# Side-chain preferences of a minibinder for an archaeal M23 metallopeptidase

The binder covers a surface of an archaeal M23 family metallopeptidase that is built mostly from loops, with aromatic side chains and prolines lying among several arginines.

Target sequence: MLRIAHASNVEIFARDDSFITFMNSPFLSHRELKAVDIFPSSRNFEEMYSPVSGKIVYHRIHRMRKNDLEEHVTVVDCGGAFVKMLHIKPYLEEGEHVDAGETLGILYRSPYFRPWSDPHIHLEVRKKNDYLRARGGIVLEIDECEPSGRFIPLDEYVERGTYLLRRIEPIRCGKFYGAGDRGIIDGGYPHYGYGLLLGTEEPILMGERIGELVGDRIVKFRNNDIYLKGRRMRGMGLSIYLSRDAYIKYIYP

Starting binder, 67 residues: GKEEFKEKLDFFFRDYLDKEDFKKLVKIYDDLKDGNINADEVFEQIEEIVGNEDVADFILFLMKRYM

Binder helix 1 brings Phe11 and Phe12 against target Trp116. Helix 4 runs past target Phe27, Leu28 and Arg31 to Tyr192 and Tyr194, while the loop before it lies near target Met64.

Every structure and outcome here is a computed prediction, with no laboratory measurement behind it. Each candidate is made from, and compared with, the baseline, meaning the best design so far.

## D54E

Binder Asp54, in helix 4, rests against target Phe27. Introducing D54E is predicted to raise binding, and this candidate becomes the baseline.

Glu54 keeps that contact and reaches target Ala134. Hydrogen bonds also appear from binder Glu53 to the Ala134 backbone and from the binder's Glu48 backbone to target Arg65. The extra reach probably seats the helix better, outweighing the nearby negative charge of target Glu124.

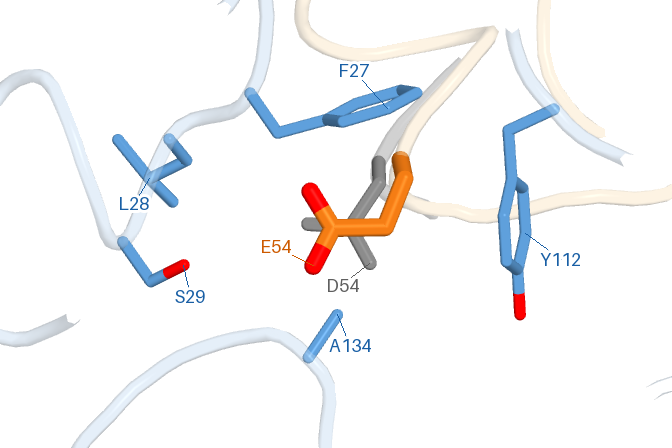
D54E, with the old side chain gray, the new one orange, and target residues including Phe27, Tyr112 and Ala134 blue. Dashes in these pictures mark polar contacts in a single prediction; the text follows the consensus of the predictions, so the two can differ.

## F61Y

Binder Phe61, in helix 4, lies against target Arg31, Tyr192 and Tyr194. F61Y leaves the binder's modelled hold looser than the baseline's.

Tyr61 retains only Tyr194, and binder Glu53 loses its hydrogen bond to target Ala134. The added hydroxyl may be hard to accommodate, displacing the ring.

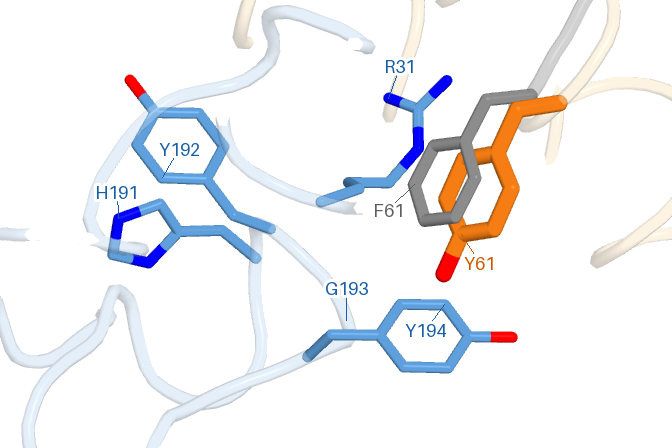
F61Y beside target Arg31, Tyr192 and Tyr194.

## E48M

Binder Glu48, in helix 3, hydrogen-bonds through its backbone to target Arg65. Put simply, E48M is expected to make the binder stick less tightly.

Met48 only grazes the arginine, and the bond is gone. Glutamate's negative charge may help keep this positively charged target loop close.

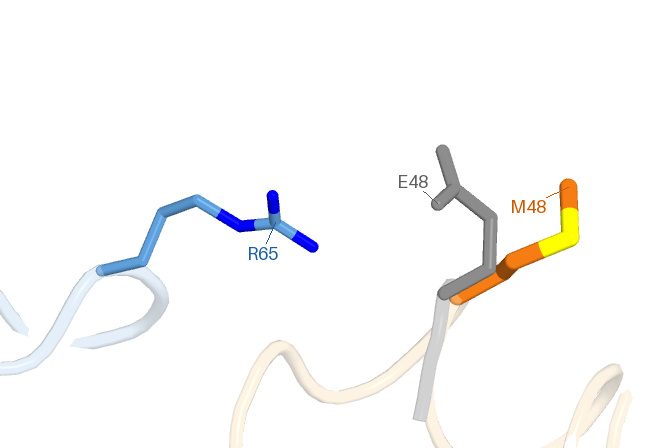
E48M beside target Arg65.

## D57R

Binder Asp57, in helix 4, touches target Leu28 and forms a salt bridge with target Arg31. The D57R candidate's computed affinity is far lower than the baseline's.

Arg57 still meets Leu28, but loses the salt bridge and sits near target Arg135. The hydrogen bonds from binder Glu48 and Glu53 also disappear. Repulsion within this arginine-rich patch is the likely cause.

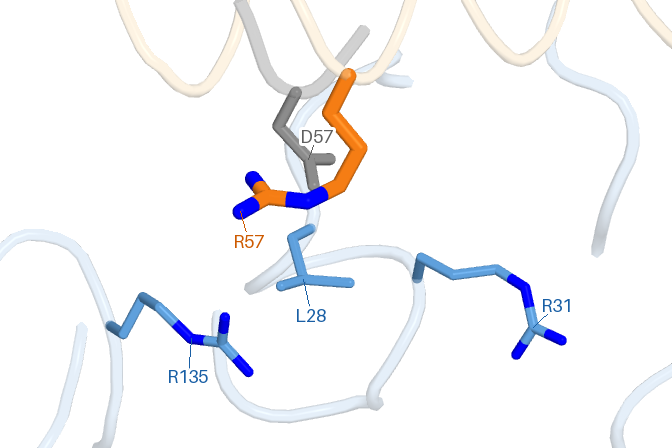
D57R among target Leu28, Arg31 and Arg135.

## N52A

In the baseline, binder Asn52 contacts target Tyr112 from the loop before helix 4. As far as predicted binding goes, N52A is detrimental.

Ala52 still touches Tyr112, and binder Glu54 is no longer close to target Glu124, so the contacts do not explain the loss. A polar side chain may help shape this turn.

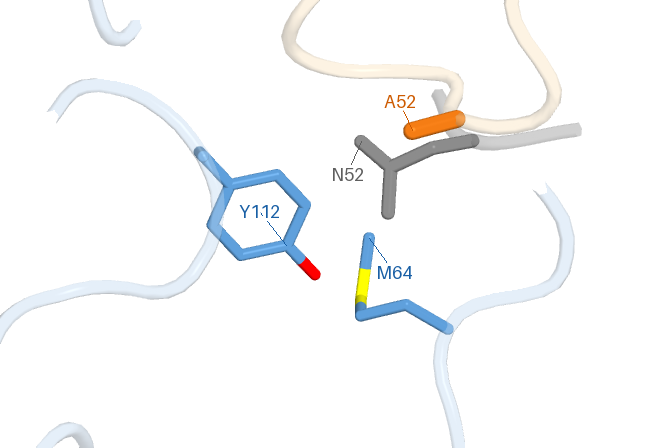
N52A near target Met64 and Tyr112.

## F11M, F12I and E53D

Binder Phe11 and Phe12 both touch target Trp116 and His191, with the former also reaching Pro253 and the latter Tyr192. Binder Glu53 pairs with target Arg133 and hydrogen-bonds to the Ala134 backbone. Introducing F11M, F12I and E53D together is predicted to lower binding.

Met11 and Ile12 stay on Trp116 but leave His191, and Asp53 makes no lasting contact. Either the missing rings or the shorter acid could be responsible.

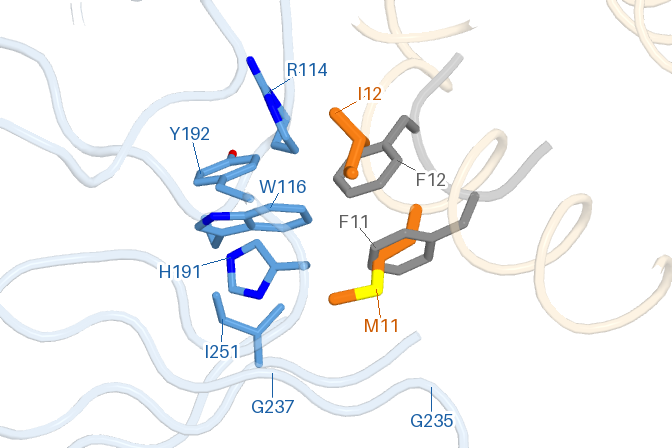
F11M and F12I near target Trp116, His191, Tyr192 and Ile251.

## F58M

Binder Phe58, in helix 4, sits against target Pro26 and Tyr192. F58M leaves the modelled hold far looser than the baseline's.

Met58 keeps Pro26 but trades Tyr192 for target Phe27. New polar contacts, from binder Lys8 to target His191 and binder Asp18 to target Lys66, do not compensate. A flexible chain probably cannot replace a flat ring between proline and tyrosine.

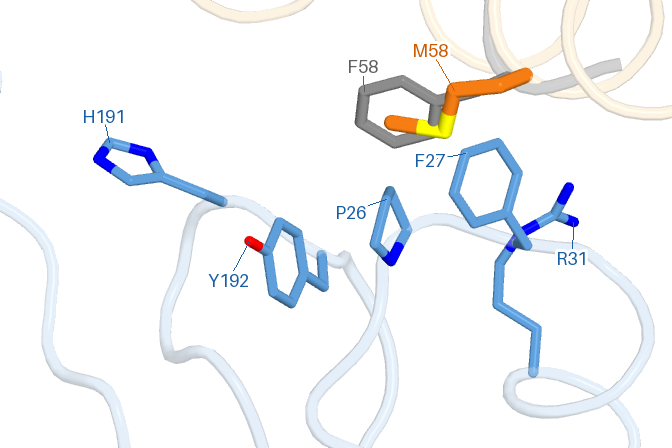
F58M beside target Pro26, Phe27 and Tyr192.

## E53V

Binder Glu53 begins helix 4, forming a salt bridge with target Arg133 and a hydrogen bond to the backbone of target Ala134. In short, E53V is expected to make the binder stick less tightly.

Val53 touches Ala134 but makes neither polar interaction, and binder Phe61 loses target Arg31. This site seems to favor a long side chain with an acidic tip.

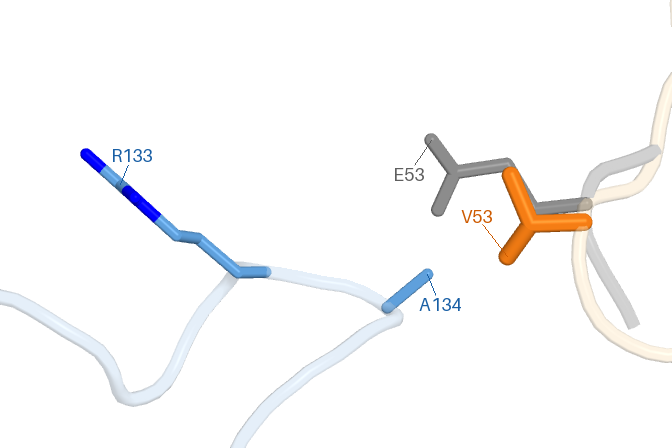
E53V beside target Arg133 and Ala134.

## E7S, F11Y and E48L

Binder Glu7, in helix 1, has no stable partner in the baseline. Binder Phe11 touches target Trp116, His191 and Pro253, and the Glu48 backbone bonds to target Arg65. With E7S, F11Y and E48L, computed affinity is lower than the baseline's.

Ser7 remains unengaged, Leu48 keeps the backbone bond, and Tyr11 exchanges target His191 for Ile251 and a hydrogen bond to the Tyr252 backbone. Binder Glu53 loses its bond to target Ala134, which may contribute, but no single substitution can be blamed.

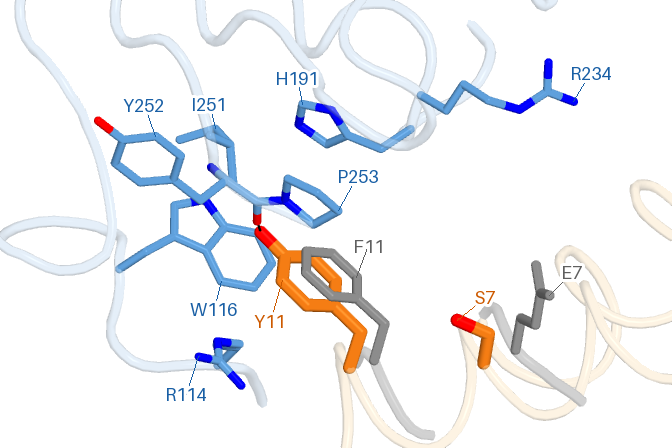
F11Y and E7S near target Trp116, Arg234, Tyr252 and Pro253.

## F12P

Binder Phe12 nestles among target Trp116, His191 and Tyr192. For predicted binding, F12P is severely detrimental.

The binder can no longer be placed reliably on the target. Proline removes both the aromatic ring and a backbone hydrogen-bond donor, so it probably disrupts helix 1 as well as the contact.

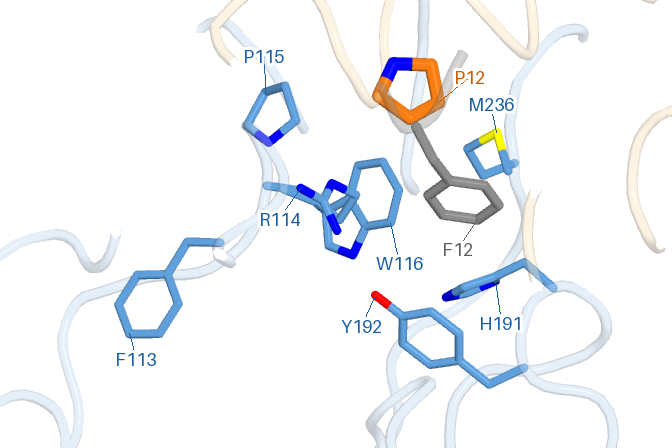
F12P with target Trp116, His191 and Tyr192.

## E4Q, N52D and D57E

Binder Glu4, in helix 1, has no consistent contact. Binder Asn52 touches target Tyr112, and binder Asp57 meets target Leu28 and pairs with Arg31. Introducing E4Q, N52D and D57E is predicted to raise binding, and all three join D54E in the baseline.

Gln4 merely brushes target Asn223. Asp52 adds target Met64 and a hydrogen bond to Tyr112, while Glu57 keeps Leu28 and moves its salt bridge to target Arg135. The binder's Phe12 backbone also gains a bond to target Arg114. The contacts suggest that positions 52 and 57 matter most, although none of these substitutions is tested alone.

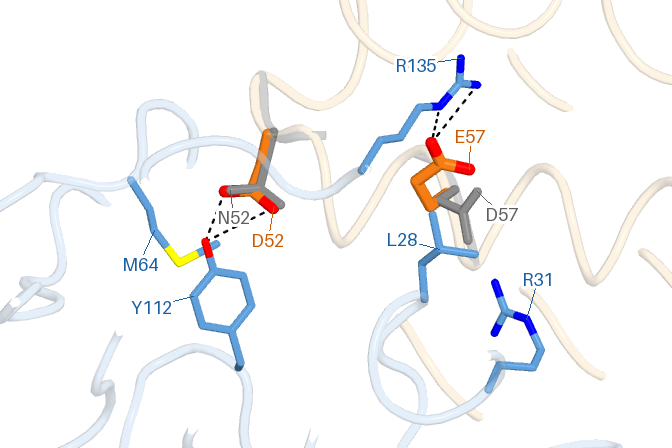
D57E and N52D with target Leu28, Arg31, Met64, Tyr112 and Arg135.

## F12S, E57F and F58I

Binder Phe12 touches target Trp116, His191 and Tyr192, binder Glu57 meets target Leu28 and Arg135, and binder Phe58 lies on target Pro26 and Tyr192. Together, F12S, E57F and F58I leave the modelled hold far looser than the new baseline's.

No dependable binding arrangement emerges. Removing both rings and the acid plausibly strips away too much of the interface, though their separate shares are unknown.

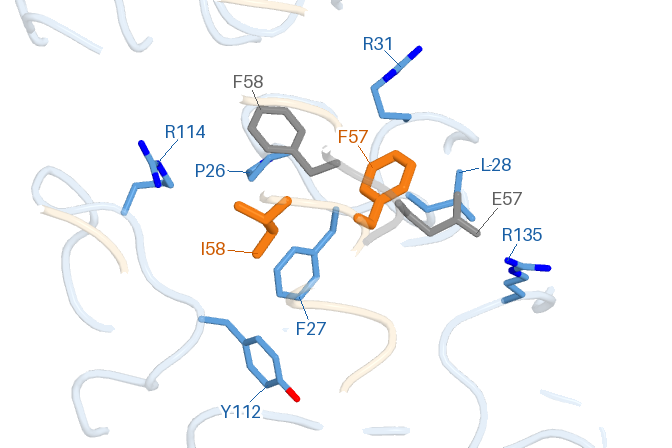
E57F and F58I with target Pro26, Leu28, Arg31 and Arg135.

## F61M

Binder Phe61 now contacts target Gly193 as well as Arg31, Tyr192 and Tyr194. Put simply, F61M is expected to make the binder stick much less tightly.

Met61 retains only Arg31, and the binder's own Arg65 loses its hydrogen bond to the backbone of target Pro190. Methionine apparently lacks the broad face needed to cover this stretch of the target.

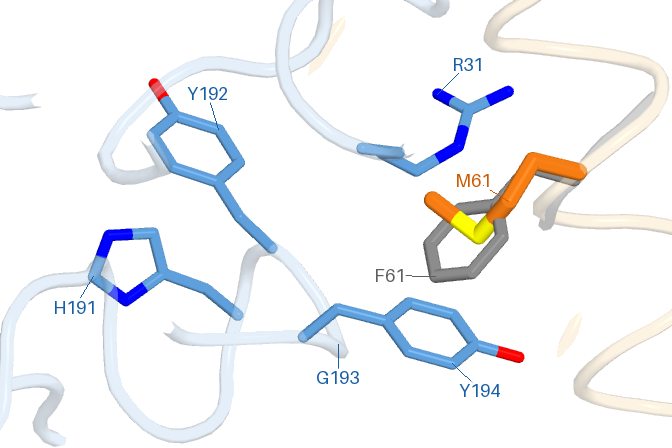
F61M beside target Arg31, Tyr192, Gly193 and Tyr194.

## G51P

Binder Gly51, in the loop between helices 3 and 4, makes only glancing contact with target Arg65. The G51P candidate's computed affinity is far below the baseline's.

Pro51 presses closer to that arginine, and binder Phe13 and Phe58 gain target Phe113. However, binder Phe12 loses its bond to target Arg114, and binder Tyr16 leaves target Met64. The turn may need backbone angles that glycine allows and proline forbids, so the added contacts could reflect a distorted binder.

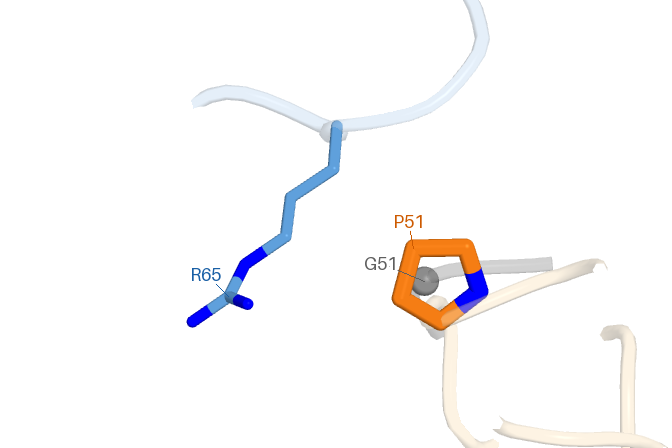
G51P beside target Arg65.

## F61N

The ring of binder Phe61 spans target Arg31 and the segment from Tyr192 to Tyr194. As far as predicted binding goes, F61N is strongly detrimental.

The binder's position becomes too uncertain to assign contacts. A small polar amide probably cannot fill the space the ring occupies.

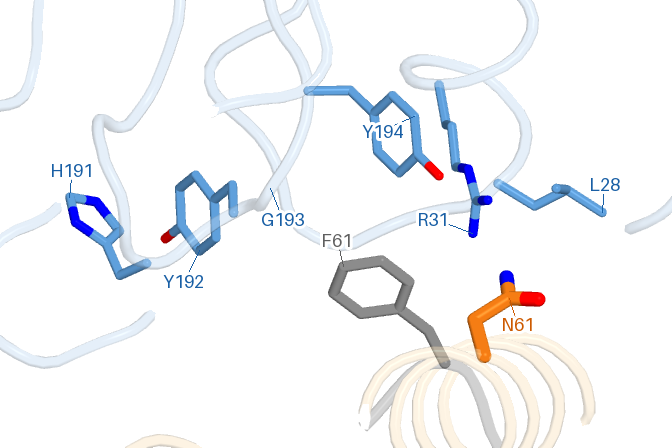
F61N with target Leu28, Arg31, Tyr192 and Tyr194.

## F12Y

Binder Phe12 sets its ring against target Trp116, His191 and Tyr192 while its backbone bonds to target Arg114. Introducing F12Y is predicted to lower binding sharply.

Tyr12 keeps Trp116 and Tyr192 and hydrogen-bonds to the His191 backbone, but now touches Arg114 without the backbone bond. Making room for the hydroxyl may shift a closely fitted ring, at a cost the new bond does not repay.

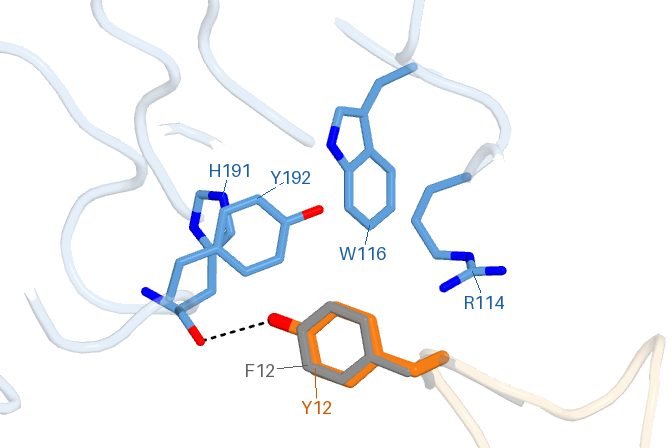
F12Y among target Arg114, Trp116, His191 and Tyr192.

## E47M, E54D and F61D

Binder Glu47, in helix 3, skims target Arg65. Binder Glu54 touches target Phe27 and Ala134, and binder Phe61 covers target Arg31 and Tyr192 through Tyr194. E47M, E54D and F61D leave the modelled hold far looser than the baseline's.

Met47 has no persistent contact, Asp54 gives up Ala134, and Asp61 forms a salt bridge with Arg31 but abandons the tyrosines. Given the other substitutions at position 61, losing the ring is probably a major cause, though reversing D54E may add to it.

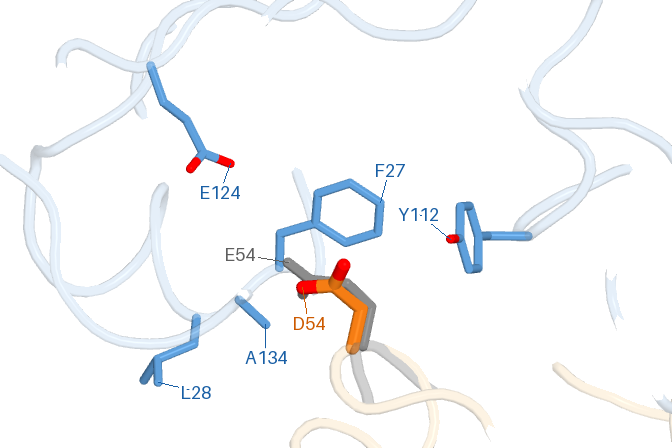
E54D near target Phe27, Glu124 and Ala134.

## The design with E4Q, N52D, D54E and D57E

The best design overall carries these four substitutions. Its predicted binding is far better than the starting binder's, and its interface is modelled with confidence.

Final binder: GKEQFKEKLDFFFRDYLDKEDFKKLVKIYDDLKDGNINADEVFEQIEEIVGDEEVAEFILFLMKRYM

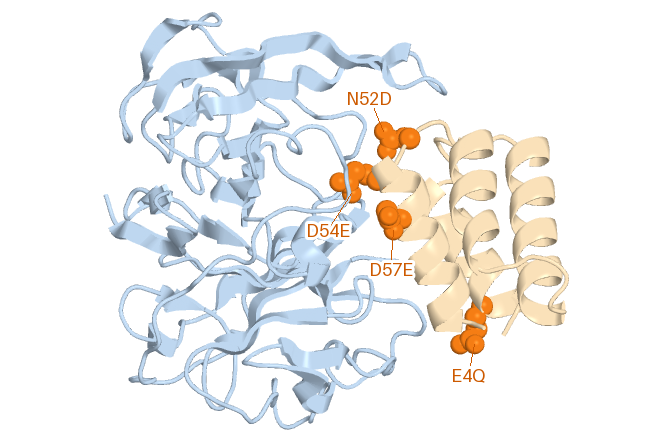
The whole final complex, with the target pale blue, the binder pale orange and the side chains that differ from the start as orange spheres.

## What this target wants from a binder

The predictions favor phenylalanine at binder positions 12, 58 and 61, all gathered around target Tyr192. Phe12 also covers target Trp116 and His191, Phe58 meets Pro26, and Phe61 reaches Arg31 and Tyr194. Every single substitution tried at these positions lowers predicted binding, even tyrosine at 12 or 61.

Beside this aromatic core, the predictions favor acidic binder residues. Glutamate at 53 and 54 reaches target Ala134, and glutamate at 48 sits by target Arg65. Aspartate at 52, bonded to target Tyr112, and glutamate at 57, paired with target Arg135, are supported only as a combination that includes Gln4.

In the binder, the predictions argue against arginine at 57, proline at 12 or 51, and nonpolar replacements at 48, 52 or 53. They also disfavor giving up the fit of a core phenylalanine in exchange for a new hydrogen bond or salt bridge.